A nanobody against a YbjN domain-containing protein

A tryptophan stood out at this site, a broad aromatic ring on a helix that also carried a glutamate and an arginine. The target was a YbjN domain-containing protein from Paracoccaceae, and the binder was a nanobody. All structures and outcomes here were computed predictions, and none was measured in a laboratory.

Target sequence: MPAVCAVLAGAAACSGVPAGFERPEQPVPTPEGYVDASDPQPISEIAWRYGPAPWRTDAMGDPRIEAEMAGIPYAIEFYGCDQGQGCTDLRFVTRADLRDSDDPDKPASRQARVWQANRWNLERRFGKVSAGEEPGELILEMNATLAGGVTRQNLDAWFDWWRVALTEFQDFTAR

Starting nanobody sequence: EVQLVESGGGVVQPGGSLRLSCVASRITVSSNVMAWYRQTPGNQRDWLATITTDGTTSYADSVKGRFTVSRDNAKNTVYLQMNSLRPEDTALYYCRDGDDDYWGQGTLVTVSS

Predicted complex (target, then binder):
Amino acid sequence: MPAVCAVLAGAAACSGVPAGFERPEQPVPTPEGYVDASDPQPISEIAWRYGPAPWRTDAMGDPRIEAEMAGIPYAIEFYGCDQGQGCTDLRFVTRADLRDSDDPDKPASRQARVWQANRWNLERRFGKVSAGEEPGELILEMNATLAGGVTRQNLDAWFDWWRVALTEFQDFTAR
Amino acid sequence: EVQLVESGGGVVQPGGSLRLSCVASRITVSSNVMAWYRQTPGNQRDWLATITTDGTTSYADSVKGRFTVSRDNAKNTVYLQMNSLRPEDTALYYCRDGDDDYWGQGTLVTVSS
């Protein structure tokens, strides 16, 4: 009976106690001294080392950090959440507007954006570029799972790689 | 109610120095991310420096090497030491509690010959 409540909510389980001998599985808590994505506050504090990084709840109820590095805006989105809580993964993301090479008043074509995205992806280990759905849009993203907890030093390394990717992306999208 | 009170602004010649202070009440500066911003007329407030709860500091490129953020936990005060001041540093300077989005009233710094 309690398991029926959890089917549509992914890994979440109802509070009912099943009849029988076996206990319901419990998620393994993040070890003390480690960071996970379940609380946006420590993530935001690390991001503040690189520039302003206040966080809020987005329209879907999930945490979102709106930040900058070297004056370049980006966001950290939280994924693997259960109704805005217990999130496990971070998505660093920024967007650029690529102009047509012959006419800066026009957005770059989809073909040109796909070509540029593939060129980025062939040349770089951190950060994935995609042609977005909006005219001219290129999206740089980097995804990190914090499931099970990570050290703060490990998370600093993700932020350092994001800083490199973000600044190279700005140069890459400049003509 | 949380209050952040900036002081130490004034008029200084180019190349000069000033130290700004931000005295906090109803929050503890060592338990919050604290930041300095500045604003010129007609523009948004620009981030300058942050001191995090563990004491790590960071700076915008425009002030790195010239400005230093620090705090005195016993006085519940955050400082901004500004050296090698330039005319473009002329602005209203604000202290911010980055965790709870509280701002001070600002203190004016004018750098002019």
């Amino acid at each position: 009976m309690p398991a029926v409540c959890a089917v549509l909510a992914g890994a979440a389980a109802c509070s009912g106690v099943p009849a029988g001998f076996e206990r319901p599985e419990q998620p393994v808590p993040t070890p003390e001294g480690y960071v996970d994505a379940s609380d946006p506050q420590p993530i935001s504090e690390i991001a503040w080392r690189y520039g302003p990084a206040p966080w809020r709840t987005d329209a879907m109820g999930d945490p979102r950090i709106e930040a900058e590095m070297a004056g370049i805006p980006y966001a950290i989105e939280f994924y693997g959440c259960d109704q805005g809580q217990g999130c496990t993964d971070l998505r660093f993301v920024t967007r650029a507007d690529l102009r047509d090479s012959d006419d800066p008043d026009k957005p770059a074509s989809r073909q040109a954006r796909v070509w540029q995205a593939n060129r980025w992806n062939l040349e770089r280990r951190f950060g994935k570029v995609s042609a977005g759905e909006e005219p001219g849009e290129l999206i740089l993203e980097m995804n990190a799972t914090l499931a099970g907890g990570v050290t703060r030093q490990n998370l600093d390394a993700w932020f350092d790689w994001w800083r490199v990717a973000l600044t190279e992306f700005q140069d890459f999208t400049a003509r | 109610e949380v209050q952040l009170v900036e002081s130490g602004g004034g008029v200084v010649q180019p190349g000069g120095s000033l130290r700004l202070s931000c005295v906090a009440s109803r929050i503890t500066v060592s338990s919050n991310v604290m930041a300095w911003y500045r604003q010129t007329p007609g523009n948004q407030r620009d981030w300058l420096a942050t001191i995090t709860t563990d004491g790590t500091t960071s700076y915008a490129d425009s002030v790195k090497g010239r400005f230093t953020v620090s705090r005195d936990n016993a006085k519940n005060t955050v400082y901004l030491q500004m050296n090698s001041l330039r005319p473009e540093d002329t602005a209203l300077y604000y202290c911010r509690d980055g965790d709870d989005d509280y701002w001070g009233q600002g203190t004016l710094v004018t750098v002019s010959s």

Residues are numbered sequentially along each chain, without an antibody numbering scheme. The target's tryptophan, Trp48, lay in a helical stretch with Gln41, Ser44, Glu45, Arg49 and Tyr50, followed by Gly51, Pro52 and Pro54 in a loop and Trp55 in a strand. At the start, the nanobody's Val33, Ala35, Thr50 and Arg96 surrounded Trp48. Its Asp54 formed a salt bridge with the target's Arg49, and its framework Trp47 rested on the target's Gly51 and Pro52. Each step altered the running best, initially this starting design.

The first step was T52K in the binder's CDR2, where the threonine lay against the target's Glu45. The change was predicted to hurt binding badly, and the starting design stayed. The variant could not be placed reliably on the target. Although lysine complements glutamate in charge, its long chain probably did not fit here, and the target's nearby Arg49 may have repelled it.

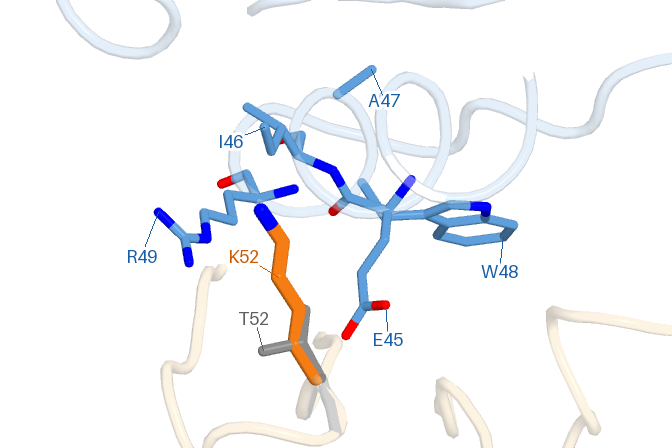
T52K laid onto the earlier design's pose near target residues Glu45 to Arg49, with the old side chain gray, the new one orange and the target's residues blue. The close-ups each come from a single predicted structure, whose polar contacts are dashed; the description keeps to bonds found in a majority of the models.

The next step was T53S/D99L. The binder's Thr53, in CDR2, touched and hydrogen-bonded to the target's Glu45, while Asp99, in CDR3, hydrogen-bonded to the target's Gln41. The variant was expected to surpass the running best, and both substitutions were carried forward. Ser53 kept the bonds to Glu45, Leu99 settled against that same glutamate, and the binder's Asp100 took over Gln41. Removing a negative charge near Glu45 plausibly helped, but neither substitution was tested alone.

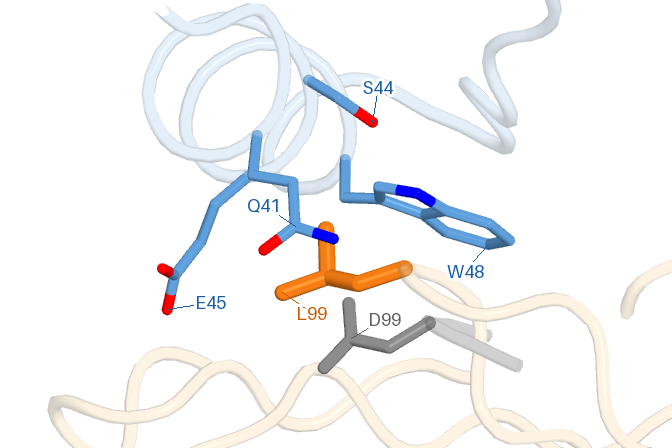
D99L with the target's Gln41, Ser44, Glu45 and Trp48.

D100E then lengthened the CDR3 aspartate that bonded to the target's Gln41. The predicted effect on binding was essentially no change, and Asp100 stayed. The glutamate only grazed Gln41, which suggested that this hydrogen bond contributed little.

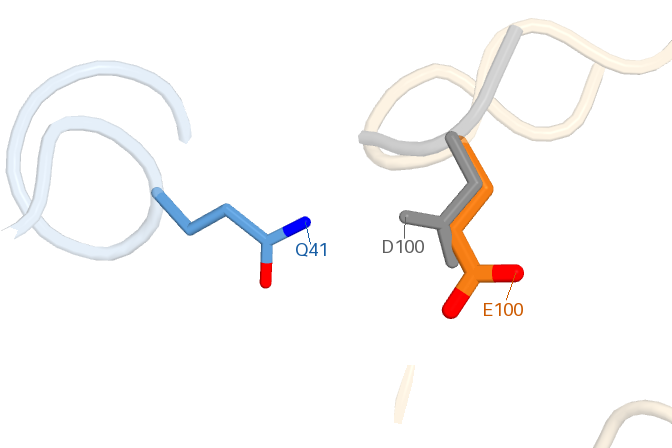
D100E with the target's Gln41.

T50N replaced a CDR2 threonine that leaned on the target's Trp48. The substitution helped predicted binding and joined the running best. Asn50 kept the contact and added a hydrogen bond to the backbone of Trp48, while the binder's Thr52 now met Trp48 and Arg49. The amide probably reached a backbone group that threonine's shorter hydroxyl could not.

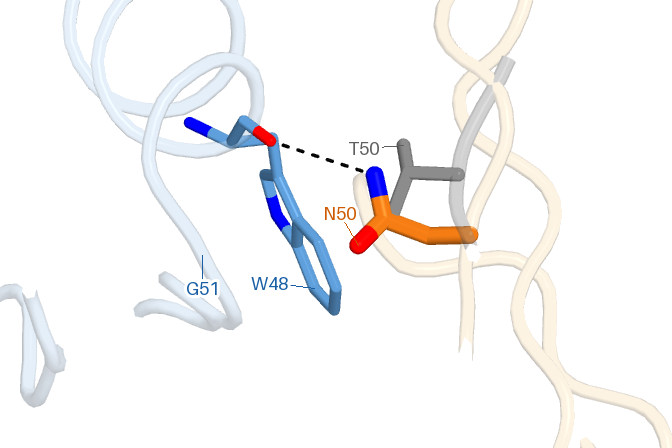
T50N with the target's Trp48 and Gly51.

S53Y/L99Q altered two binder positions. Ser53 hydrogen-bonded to the target's Glu45, and Leu99 lay against Ser44 and Glu45, with a backbone hydrogen bond to Trp55. The variant was expected to fall far short of the running best and was dropped. No dependable binding arrangement emerged. A ring at 53 may have crowded the helix, or a polar group at 99 may have suited that surface poorly, and the two causes could not be separated.

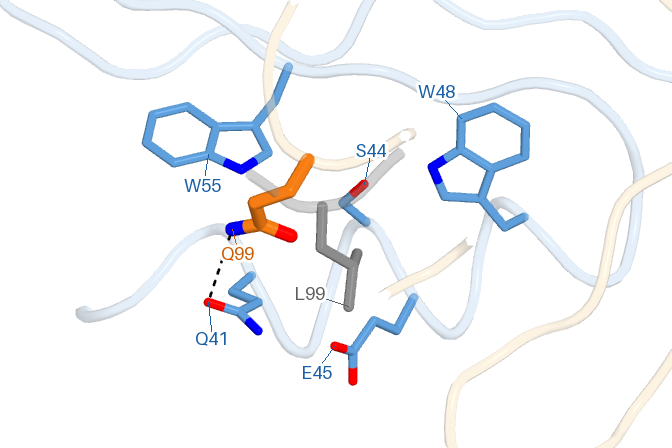
L99Q with the target's Gln41, Ser44, Glu45, Trp48 and Trp55.

R96T shortened a CDR3 arginine that by now rested on the target's Pro54. Computed binding came out about level, and Arg96 was retained. The threonine made no lasting contact with the target, and the binder's Leu99 shifted from Glu45 toward Trp55. The arginine's contact therefore seemed dispensable.

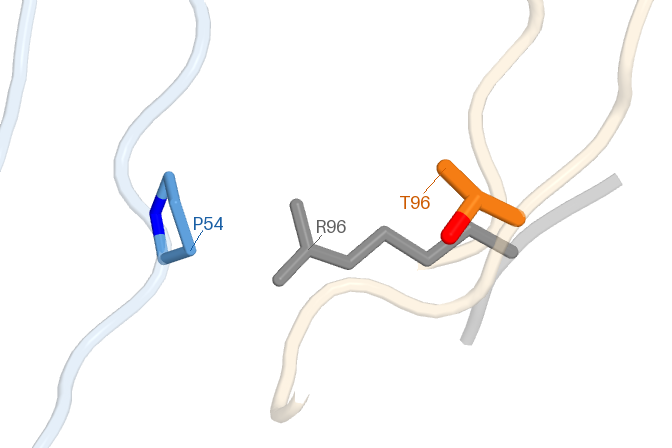
R96T with the target's Pro54.

R96T/L99Y changed both that arginine and the CDR3 leucine beside the target's Ser44 and Glu45. The pair was predicted to weaken binding severely and was discarded. Thr96 again stayed off the target, and Tyr99 lay against Trp55 instead of the helix. The binder's Thr52 lost Trp48 and Arg49, and its Asp100 lost Gln41. Since R96T alone had been neutral, the tyrosine was the likelier cause.

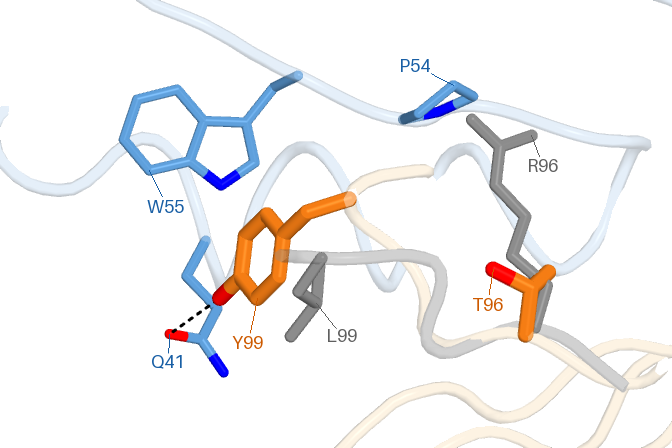
R96T/L99Y with the target's Gln41, Pro54 and Trp55, the old binder laid onto the new pose.

In T52P/R96T, the binder gave up the threonine touching the target's Trp48 and Arg49 along with the arginine touching Pro54. The variant was expected to bind far less well than the running best, which stood. The new proline only brushed Glu45, Thr96 held no contact, and the binder's Leu99 and Asp100 drifted toward Trp55 and Pro54. Suspicion fell on proline, which restricts the backbone and may have distorted CDR2. Neither it nor lysine appeared to fill threonine's place.

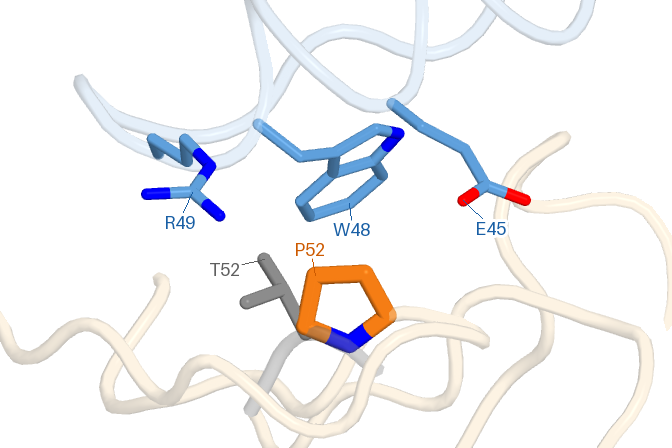
T52P with the target's Glu45, Trp48 and Arg49.

S53F/L99Y put aromatic rings in place of the binder's serine bonded to the target's Glu45 and its leucine against Ser44 and Glu45. The prediction was a large loss of binding, and neither substitution was kept. The model found no convincing way to seat the variant. Phenylalanine lacks serine's hydroxyl, but tyrosine at 99 was already suspect, so position 53 could not be blamed on its own.

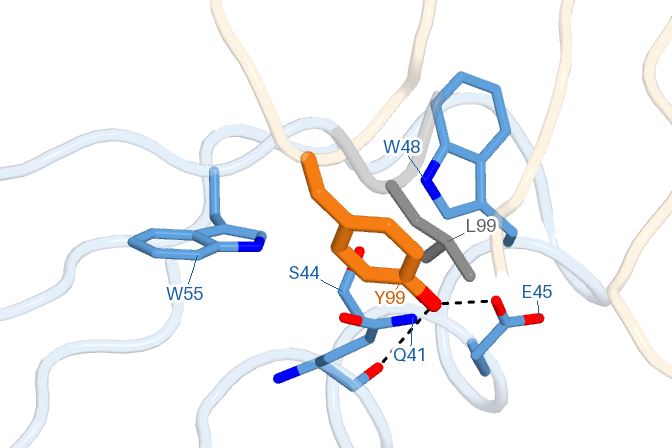
L99Y with the target's Gln41, Ser44, Glu45, Trp48 and Trp55.

S58A removed a CDR2 hydroxyl that hydrogen-bonded to the backbone of the target's Arg49. The change improved predicted binding and entered the running best. Ala58 made only glancing contact with the target from Trp48 through Gly51, so the contacts did not explain the gain. Possibly the serine's bond had not repaid the cost of taking its hydroxyl out of water.

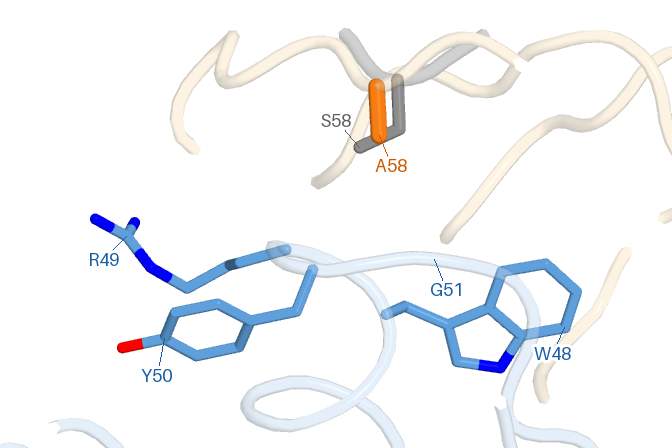
S58A with the target's Trp48, Arg49, Tyr50 and Gly51.

L99Y was then made alone. The binder's leucine still lay against the target's Ser44 and Glu45, with its backbone now bonded to Gln41. The variant was expected to trail the running best by a wide margin, and Leu99 stayed. The tyrosine touched Gln41 and Trp55, while the binder's Thr52 moved from Arg49 to Glu45 and its Asp100 let go of Gln41. This substitution was thus enough for a large predicted loss, probably because the ring could not occupy leucine's place on the helix.

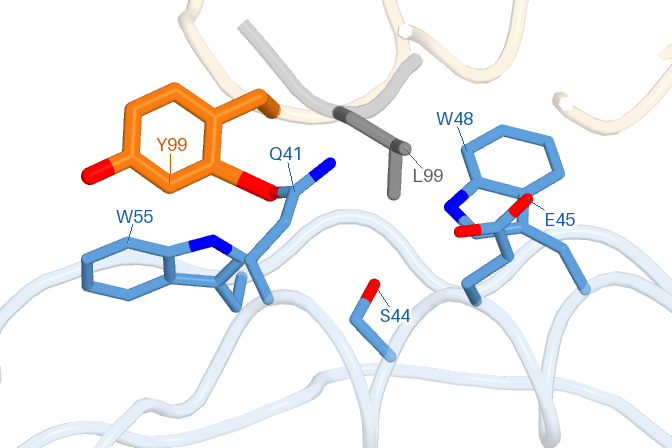
L99Y with the target's Gln41, Ser44, Glu45, Trp48 and Trp55.

G98A added a methyl group to a CDR3 glycine that just skimmed the target's Trp48 and Pro54. Modelled binding fell sharply, and the glycine was kept. Ala98 did meet Trp48, but the binder's Ala35 lost that ring, its Ser53 lost the backbone bond to Glu45, and its Arg96 left Pro54. The methyl may have acted as a wedge, or the loop may have needed a backbone shape that glycine adopts easily.

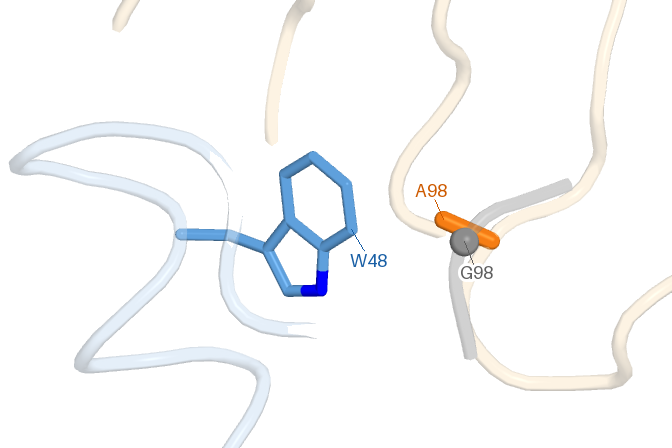
G98A with the target's Trp48.

N50I exchanged the CDR2 asparagine that touched the target's Trp48 and bonded to its backbone. The change was predicted to be very damaging to binding, so Asn50 remained. No trustworthy complex was obtained. Isoleucine is bulkier than the original threonine and, unlike threonine or asparagine, has no polar group, so it probably fitted poorly against the target's backbone.

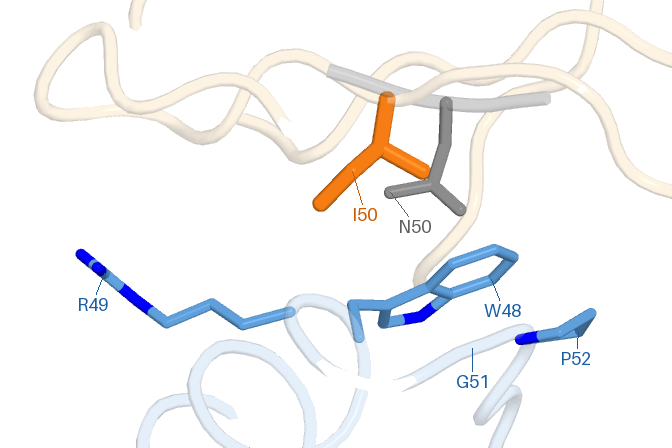
N50I with the target's Trp48, Arg49, Gly51 and Pro52.

V33M lengthened a CDR1 valine that sat against the target's Glu45 and Trp48. The variant was expected to rank far below the running best in binding and was set aside. Its position on the target was left uncertain. Methionine is also hydrophobic, so the likely problem was too much length for a snug space.

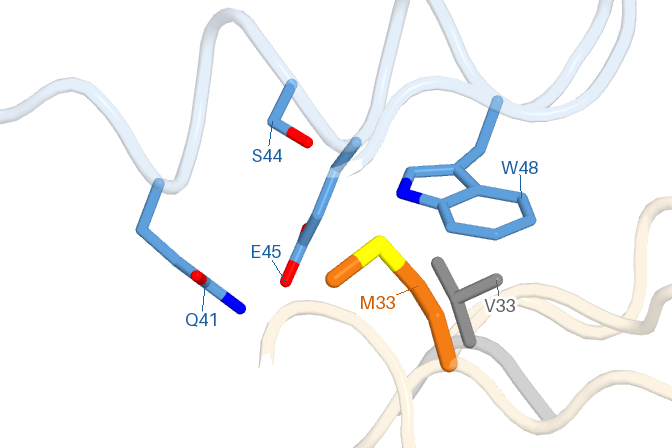
V33M with the target's Gln41, Ser44, Glu45 and Trp48.

T57M changed a CDR2 threonine that had no consistent contact with the target. Predicted binding was about unchanged, and Thr57 stayed. The methionine did not engage the target either, presumably because this position faced away from it.

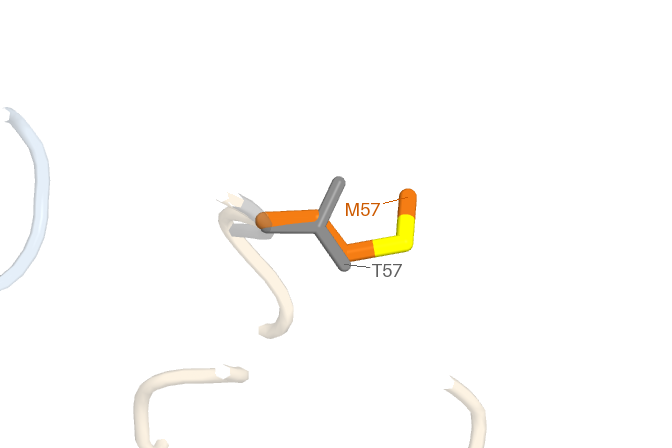
T57M, with no target residue close enough to be drawn.

The best design overall carried T50N/T53S/S58A/D99L. It was predicted to bind far better than the starting nanobody, and its interface was modelled with confidence.

Final nanobody sequence: EVQLVESGGGVVQPGGSLRLSCVASRITVSSNVMAWYRQTPGNQRDWLANITSDGTTAYADSVKGRFTVSRDNAKNTVYLQMNSLRPEDTALYYCRDGLDDYWGQGTLVTVSS

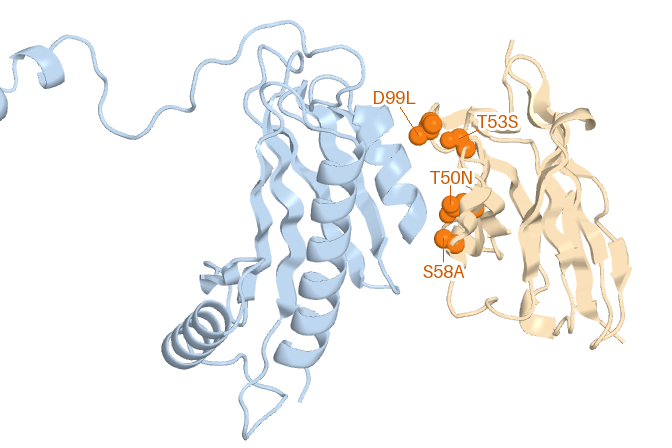
The whole final complex, with the target pale blue, the binder pale orange and the side chains that differ from the start as orange spheres.

The predictions favored a binder fitted closely around the target's Trp48, Glu45 and Arg49. Around Trp48 they favored small residues, the binder's Val33, Ala35, Thr52 and Gly98, with Asn50 reaching the tryptophan's backbone. Glu45 was served by hydrogen bonds from the binder's Ser53 and by contact with Leu99, although those two were adopted together. Arg49 paired with the binder's Asp54 and Thr56, and the target's Gly51 and Pro52 with the binder's Trp47, none of which was varied. Alanine was preferred to serine at binder position 58, while 57, 96 and 100 tolerated the substitutions tried.

The predictions disfavored extra bulk at binder positions 33 and 98, isoleucine at 50, lysine and probably proline at 52, and tyrosine at 99. Aromatic residues at 53 appeared only in losing pairs and remained doubtful. Overall, compact side chains that kept the helix closely seated were favored over larger ones.